# Side-chain substitutions in a minibinder for an SCP2 domain protein

The target is an SCP2 sterol-binding domain-containing protein from a Candidatus Lokiarchaeota archaeon, and the sequence used may represent just one domain.

Target sequence: MMNKNTFNSVLKGVLEDNEKFASVIDRIIKAGVKLINSTEELKEELIGFEGIYQTYIEDANLNYWFKVSENQLEYQTGEHPEAPFKCYFKKQLFLKIMMRELSGTEEFLKGRLRVDGDLSQGLKYVKFHRLFFQYIQAKNGNNNH

Its site is a largely helical surface, with hydrophobic side chains bordered by charged and polar ones. The binder is a 75-residue minibinder.

Starting binder: MSEREERLIDVAERKAKEDPKPVLGILPEIILAISIGVDDEEVDAVIDELDRADASGFDSVRDRVMDVLRKHEQQ

The predicted pose of the binder on its target:
Amino acid sequence: MMNKNTFNSVLKGVLEDNEKFASVIDRIIKAGVKLINSTEELKEELIGFEGIYQTYIEDANLNYWFKVSENQLEYQTGEHPEAPFKCYFKKQLFLKIMMRELSGTEEFLKGRLRVDGDLSQGLKYVKFHRLFFQYIQAKNGNNNH
Amino acid sequence: MSEREERLIDVAERKAKEDPKPVLGILPEIILAISIGVDDEEVDAVIDELDRADASGFDSVRDRVMDVLRKHEQQ
């Protein structure tokens, strides 16, 4: 609990610099993707998440996508031309959901996420990102609080 | 990606075979420490400790990373 508050406090400190925020998030995601792809137990948790998940963090100038196919996870910055659903964040909202100060599922269901495209993909998008960031942030990866 | 980050990931891949989820939690914390300018010697010591730890020691490594982050924030 105290350790999670320290990480969140330090991470919030980099919010003031959009390029540093974007760089830190990109580096964290890249490292997590490499570890997931090299670890069979983690790749098995991707089953059921086939899809393309497009994100825009508008005030940090960070756009990225994940693609899950054939039990592999791909990540790149930029835009995917075939993403069926897109979600747009300000960095504050992105962090609150990543830190679980807000529920991404609740925000989506109540229409508080700015979105475009095929809305039937929205819960899958939210569930994938919750799964991914649960791996990245928690030493207790199964803790769903 | 820097040579230190590449070493971190190589160590993490080996330790993840023992217990992947705690290692996934430790990676972003060490990457954040590097990004905010924690001294290279402190970061290397954390990576060395991770490299030496077995699964029972991963919580201790994470606690050390948090102490490093806390001390740096207080500067």

All structures and binding effects described here are computed, not measured. Each mutant is compared with the parent, the best design up to that point. Residues belong to the binder unless assigned to the target.

Initially, helix 2 of the binder lies across the target's Phe7, Val10, Ile28, Leu35 and Leu42. Helix 1 meets target Ala31, Lys34 and Leu35, while helix 4 runs beside the target's N-terminal region.

Mutant 1. Leucine in place of Ile9, asparagine in place of Val23, phenylalanine in place of Arg62 and glutamate in place of Arg70 are predicted to impair binding severely. Phe62 removes a like-charge pairing with target Lys139, and Leu9 keeps isoleucine's partners. However, Ala16 loses target Leu35 and Leu27 loses target Ala31, which may outweigh any electrostatic relief.

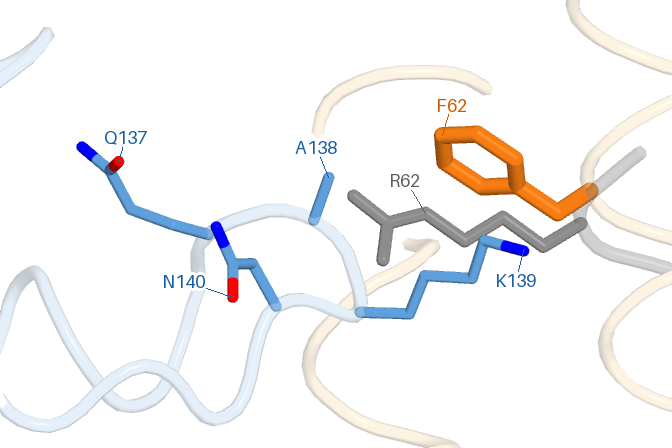
Phenylalanine in place of Arg62 near target Gln137 to Asn140, with the old side chain gray, the new one orange and target residues blue. Here and below, any dashes link polar atoms that lie close in one sampled model; the description keeps to bonds found in a majority of the models.

Mutant 2. With glycine in place of Leu24, arginine in place of Pro28, leucine in place of Ser35 and tyrosine in place of Met66, predicted binding is impaired. Glycine has no side chain to cover target Leu35, Leu42 and Tyr135. Arg28 brings charge into a nonpolar patch and gives up target Phe7 and Ile136. Both plausibly cost hydrophobic burial.

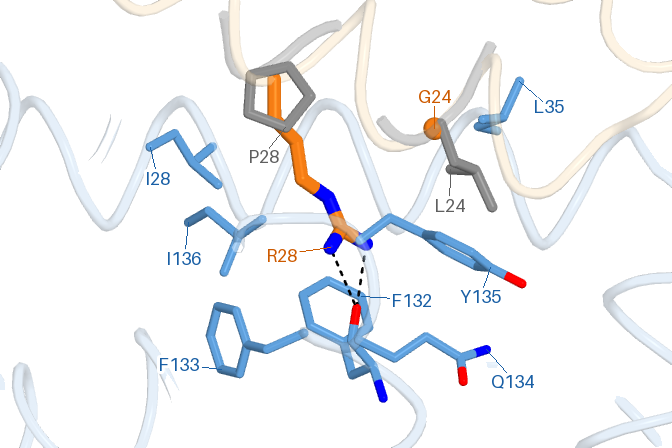
Arginine in place of Pro28 and glycine in place of Leu24, with target Ile28, Leu35 and Phe132 to Ile136.

Mutant 3. Alanine in place of Ser35 and asparagine in place of Met66 are predicted to improve binding, and this mutant becomes the parent. The contacts do not explain the gain: the hydrogen bond from Ser35 to target Arg27 disappears, and Asn66 only grazes target Asn3, Thr6 and Phe7, which methionine covered. Alanine's preference for helices may contribute.

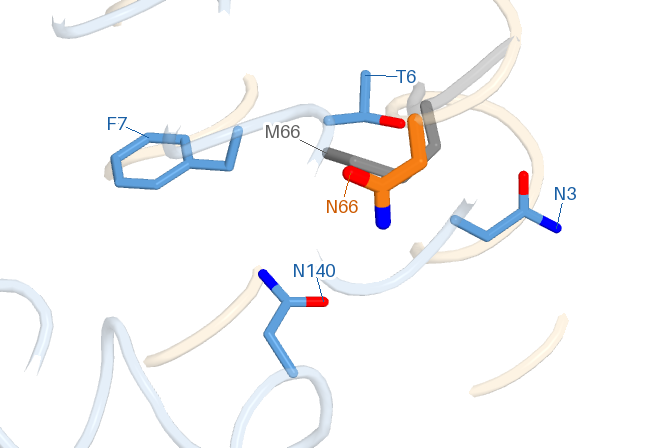
Asparagine in place of Met66, beside target Asn3, Thr6, Phe7 and Asn140.

Mutant 4. Proline in place of Ala35, together with valine in place of Ile36, is predicted to impair binding greatly. The contacts change little, and Val36 still meets target Val10. Proline lacks the amide hydrogen needed for helical hydrogen bonding, so distortion of helix 2 is a possible cause.

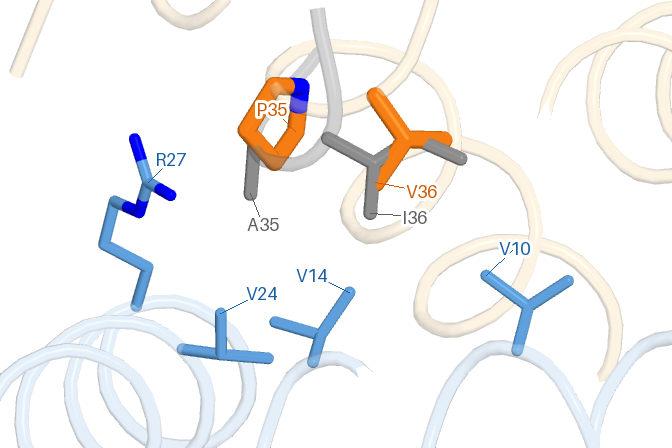
Valine in place of Ile36 and proline in place of Ala35, with target Val10, Val14, Val24 and Arg27.

Mutant 5. Arginine in place of Pro20 and methionine in place of Arg62 are predicted to impair binding sharply. Pro20 rests against target Thr39, Glu41 and Leu42, whereas arginine finds no lasting partner, despite the nearby glutamate. Met62 reaches target Met2, but Ala16 and Leu27 lose hydrophobic contacts. The compact proline ring may suit this edge better.

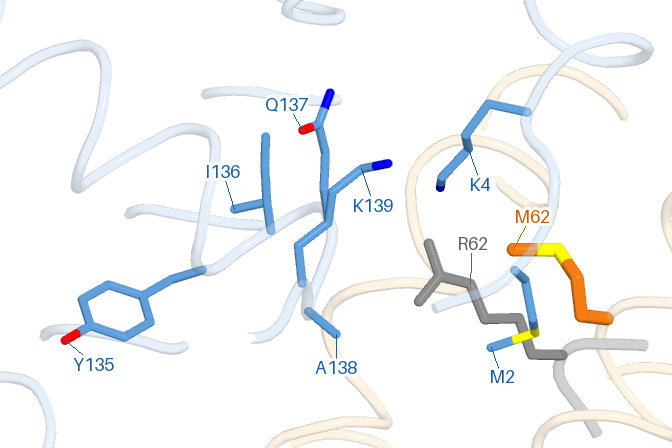
Methionine in place of Arg62, with target Met2, Lys4 and Tyr135 to Lys139.

Mutant 6. This mutant has alanine in place of Pro20, valine in place of Leu24, threonine in place of Leu32 and histidine in place of Asn66. Predicted binding is badly impaired. Ala20 retains only target Leu42, Val24 retains only target Tyr135, and Thr32 loses leucine's close fit against target Phe7, Val10 and Leu11. Shortening several side chains together probably leaves the interface underfilled.

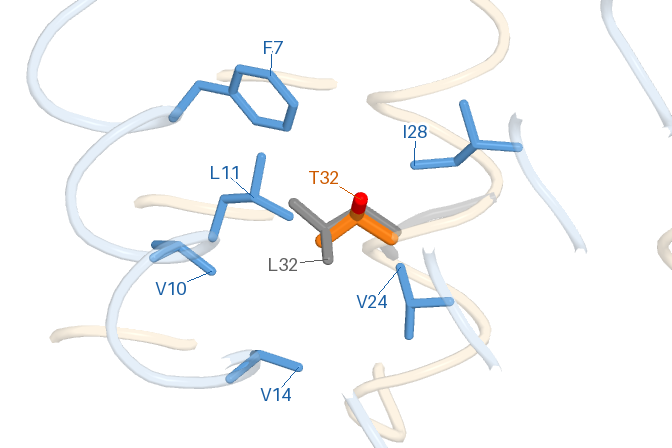
Threonine in place of Leu32, among target Phe7, Val10, Leu11, Val14, Val24 and Ile28.

Mutant 7. Valine in place of Leu24 and leucine in place of Gly25 leave predicted binding essentially unchanged, and the parent stays. Here valine keeps target Leu35, Leu42 and Tyr135, so it can serve in some settings. Leu25 trades a backbone hydrogen bond with target Tyr135 for glancing contacts along that stretch.

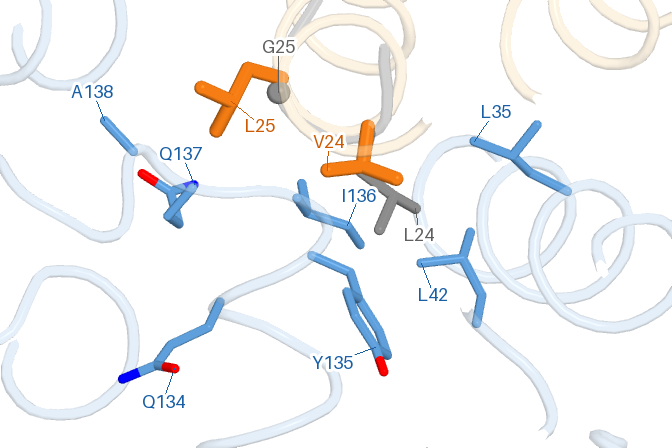
Valine in place of Leu24 and leucine in place of Gly25, with target Leu35, Leu42 and Gln134 to Ala138.

Mutant 8. Tyrosine in place of Glu5, isoleucine in place of Leu27, glutamate in place of Ala35 and arginine in place of Leu69 are predicted to impair binding. Glu35 forms salt bridges with target Lys20 and Arg27, but the bridge from position 5 to the latter is lost. Ile27 withdraws from target Ala31 and Leu35, and Arg69 from target Val10. The new ion pairs apparently cannot compensate.

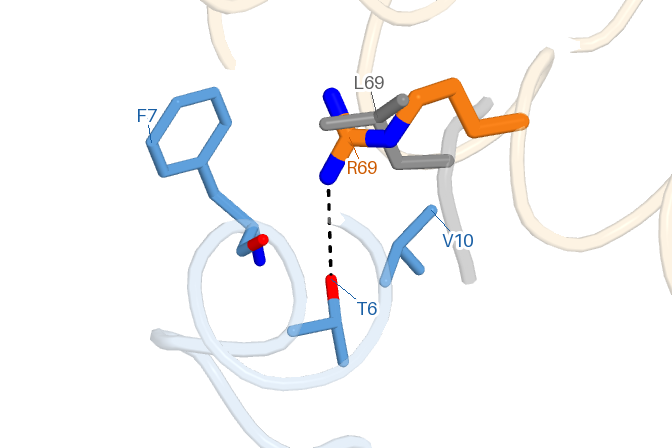
Arginine in place of Leu69, near target Thr6, Phe7 and Val10.

Mutant 9. Phenylalanine in place of both Ile9 and Leu27, serine in place of Leu69 and tyrosine in place of Arg70 are predicted to impair binding heavily. Phe9 loses target Ala31, Phe27 loses target Leu35, and Ser69 loses target Phe7. Although larger, the rigid rings seem to fit this target helix less well than branched aliphatic chains.

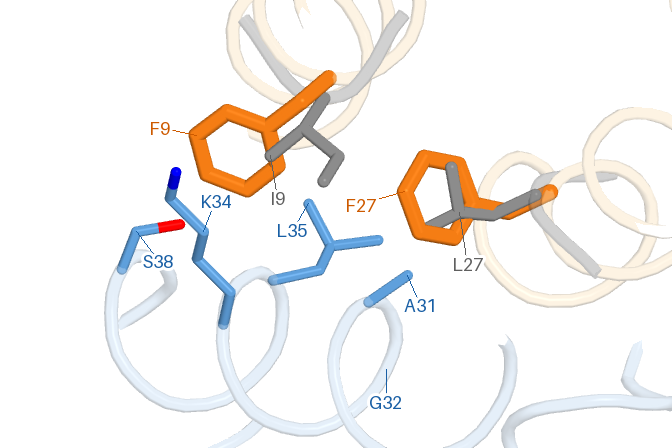
Phenylalanine in place of Leu27 and Ile9, with target Ala31, Gly32, Lys34, Leu35 and Ser38.

Mutant 10. Predicted binding improves with isoleucine in place of Glu13 and methionine in place of Pro22, and both are carried forward. Ile13 meets the same target residues as glutamate, Leu35 and Ser38, but a nonpolar side chain should be easier to bury beside leucine. Met22, like proline before it, has no persistent target contact, so any contribution is probably indirect.

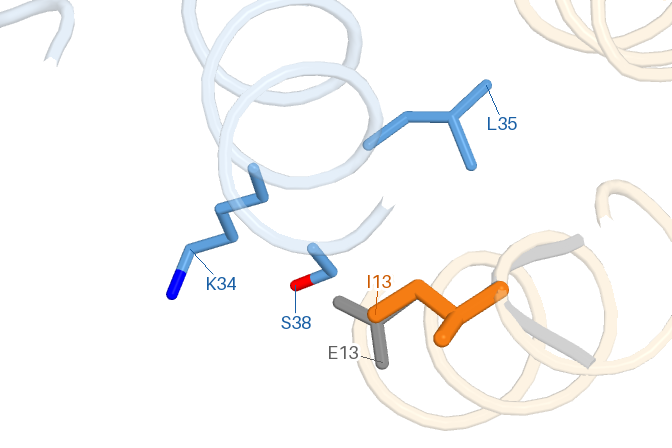
Isoleucine in place of Glu13, beside target Lys34, Leu35 and Ser38.

Mutant 11. Serine in place of Gly25, threonine in place of Ile31, isoleucine in place of Asp59 and tyrosine in place of Arg62 are predicted to improve binding, giving a new parent. Ser25, Tyr62 and the inherited Met22 gather around target Met2, which Ile59 brushes. Ser25 makes a backbone hydrogen bond with target Lys4, and Tyr62 bonds to the backbone of target Asn3. Thr31 preserves contact with target Arg27 and Ile28. Engaging the target's N-terminal loop plausibly explains the gain, though no single substitution can be credited.

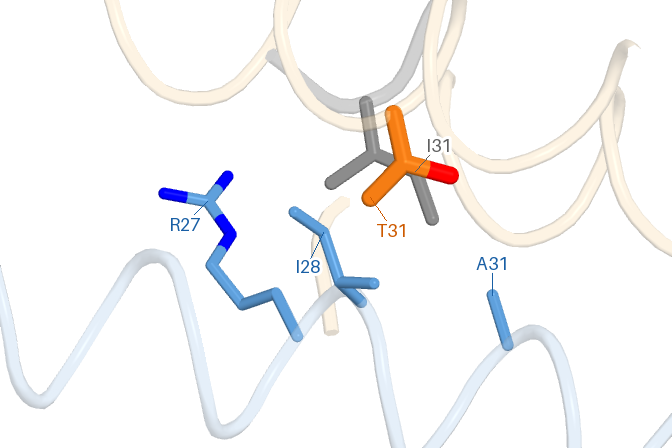
Threonine in place of Ile31, with target Arg27, Ile28 and Ala31.

Mutant 12. With aspartate in place of Ile9, glutamate in place of Ala12, asparagine in place of Pro20 and methionine in place of Tyr62, predicted binding is greatly impaired. The binder adopts a different pose, with Asp9, Glu12 and Met62 out of steady contact and Asn20 only skimming the target. Charges facing target Ala31 and Leu35 would be costly to bury.

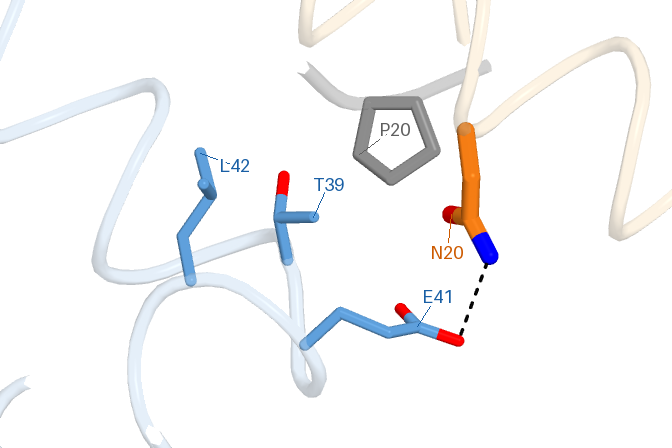
Asparagine in place of Pro20, with target Thr39, Glu41 and Leu42.

Mutant 13. Glutamine in place of Ser25 and lysine in place of Ile26 are predicted to impair binding strongly. Gln25 leaves target Met2 and Lys4 for target Tyr135 and Ala138. Lys26 lacks isoleucine's contact with target Met2, and Met22 lets go of it too. Dismantling this cluster is the likely cost.

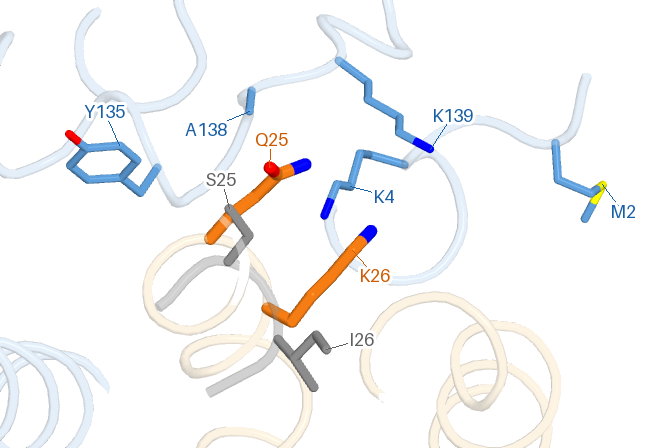
Glutamine in place of Ser25 and lysine in place of Ile26, with target Met2, Lys4, Tyr135, Ala138 and Lys139.

Mutant 14. Valine in place of Ala12, glycine in place of Leu27, phenylalanine in place of Thr31 and leucine in place of Asn66 are predicted to impair binding severely. No reliable pose emerges. Judging from the parent, glycine would uncover target Ala31 and Leu35, while phenylalanine might crowd target Arg27 and Ile28.

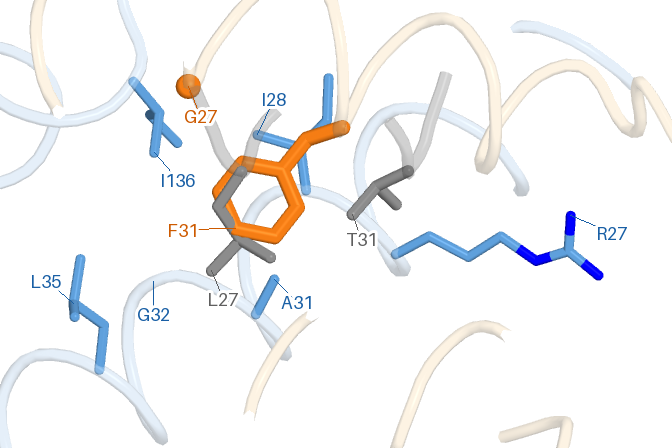
Phenylalanine in place of Thr31 and glycine in place of Leu27, with target Arg27, Ile28, Ala31, Gly32, Leu35 and Ile136.

Mutant 15. Phenylalanine in place of Ala12, leucine in place of Lys21, and aspartate in place of both Glu29 and Glu73 are predicted to impair binding by a wide margin. Leu21 forfeits a salt bridge with target Glu45 and contact with target Tyr135. Asp29 still pairs with target Lys4, but the shorter Asp73 loses the hydrogen bond to target Ser9. Both charge and reach may matter at the rim.

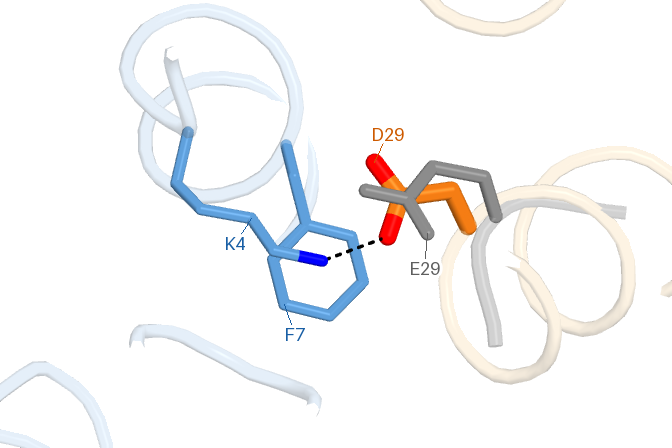
Aspartate in place of Glu29, beside target Lys4 and Phe7.

Mutant 16. Phenylalanine in place of Pro28 and valine in place of Tyr62 make little difference to predicted binding, so neither is retained. Phe28 leaves target Phe7 but adds target Ile28, Gly32, Phe132 and Tyr135. Val62 falls out of contact, and Met22 and Ser25 lose interactions with the N-terminal loop. Gain and loss may cancel.

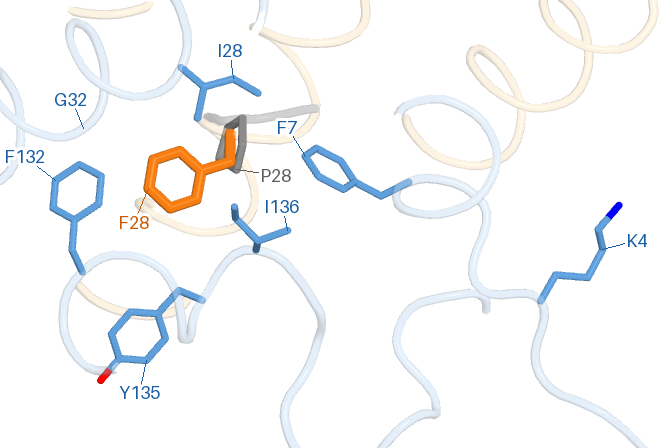
Phenylalanine in place of Pro28, with target Lys4, Phe7, Ile28, Gly32, Phe132, Tyr135 and Ile136.

Mutant 17. A large predicted impairment follows from glycine in place of Ala12 and lysine in place of Ala35. The pose shifts, and Lys35 pairs with target Glu106, away from alanine's partners, target Val24 and Arg27. Lysine may be repelled by that arginine, and glycine may loosen helix 1.

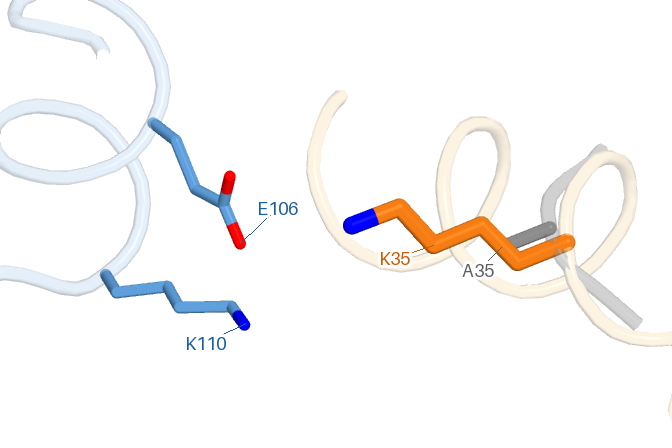
Lysine in place of Ala35, with the parent laid onto the new pose, near target Glu106 and Lys110.

Mutant 18. Methionine in place of Leu27 and isoleucine in place of Leu32 are predicted to impair binding greatly. Both keep their partners, and Ile32 adds target Ile28, so local contacts do not explain the result. Elsewhere, Met22, Leu24 and Ser25 lose interactions, suggesting that altered side-chain shape disturbs the seating of helix 2.

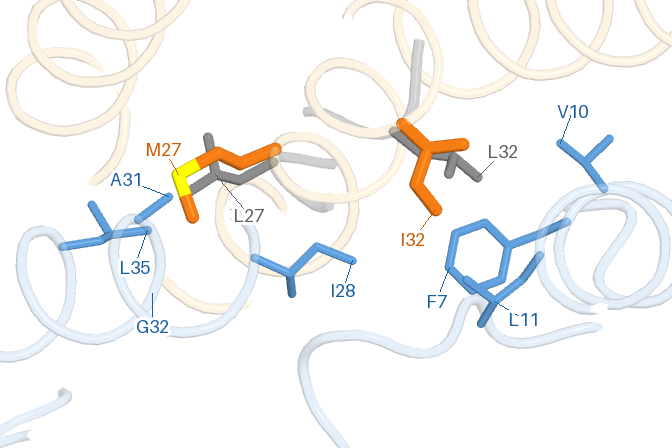
Isoleucine in place of Leu32 and methionine in place of Leu27, with target Phe7, Val10, Leu11, Ile28, Ala31, Gly32 and Leu35.

Mutant 19. Isoleucine in place of Pro20, lysine in place of both Ile26 and Glu29, and aspartate in place of Glu73 are predicted to impair binding drastically. The model cannot place the binder with confidence. In the parent's pose, Lys29 would turn a salt bridge with target Lys4 into repulsion, and Lys26 would remove a nonpolar partner of target Met2.

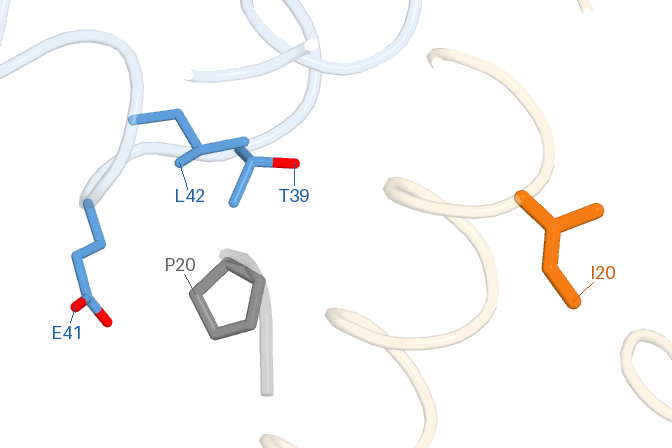
Isoleucine in place of Pro20, with the mutant laid onto the parent's pose, near target Thr39, Glu41 and Leu42.

The best design overall is mutant 11, which also inherits the substitutions of mutants 3 and 10. It is predicted to bind far better than the starting binder, with a confidently modelled interface.

Final binder: MSEREERLIDVAIRKAKEDPKMVLSILPEITLAIAIGVDDEEVDAVIDELDRADASGFISVYDRVNDVLRKHEQQ

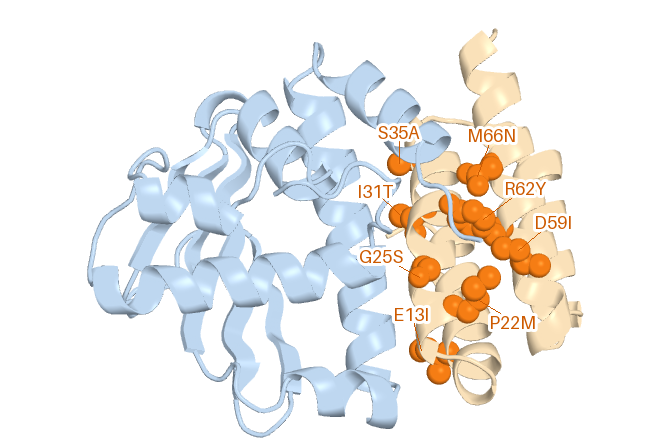
The final complex, with the target pale blue, the binder pale orange and side chains that differ from the start as orange spheres.

The predictions favor a closely fitted hydrophobic core, although substitutions made in groups leave individual roles uncertain. Leu27 and Ile9 suit target Ala31 and its neighbors, Leu32 covers target Phe7 and Val10, and Pro20 fits against target Thr39, Glu41 and Leu42. Position 24 favors an aliphatic chain, position 28 a nonpolar ring, and position 35 the small, neutral alanine.

Around this core, the predictions favor Ile13 near target Ser38, and Met22, Ser25, Ile26 and Tyr62 around target Met2. At the rim, Glu5, Lys21 and Glu29 complement target Arg27, Glu45 and Lys4 respectively, while Glu73 reaches target Ser9. The changes to avoid, by these predictions, are charges facing nonpolar patches, glycine in the core, proline at position 35, and even conservative reshaping of Leu27 and Leu32.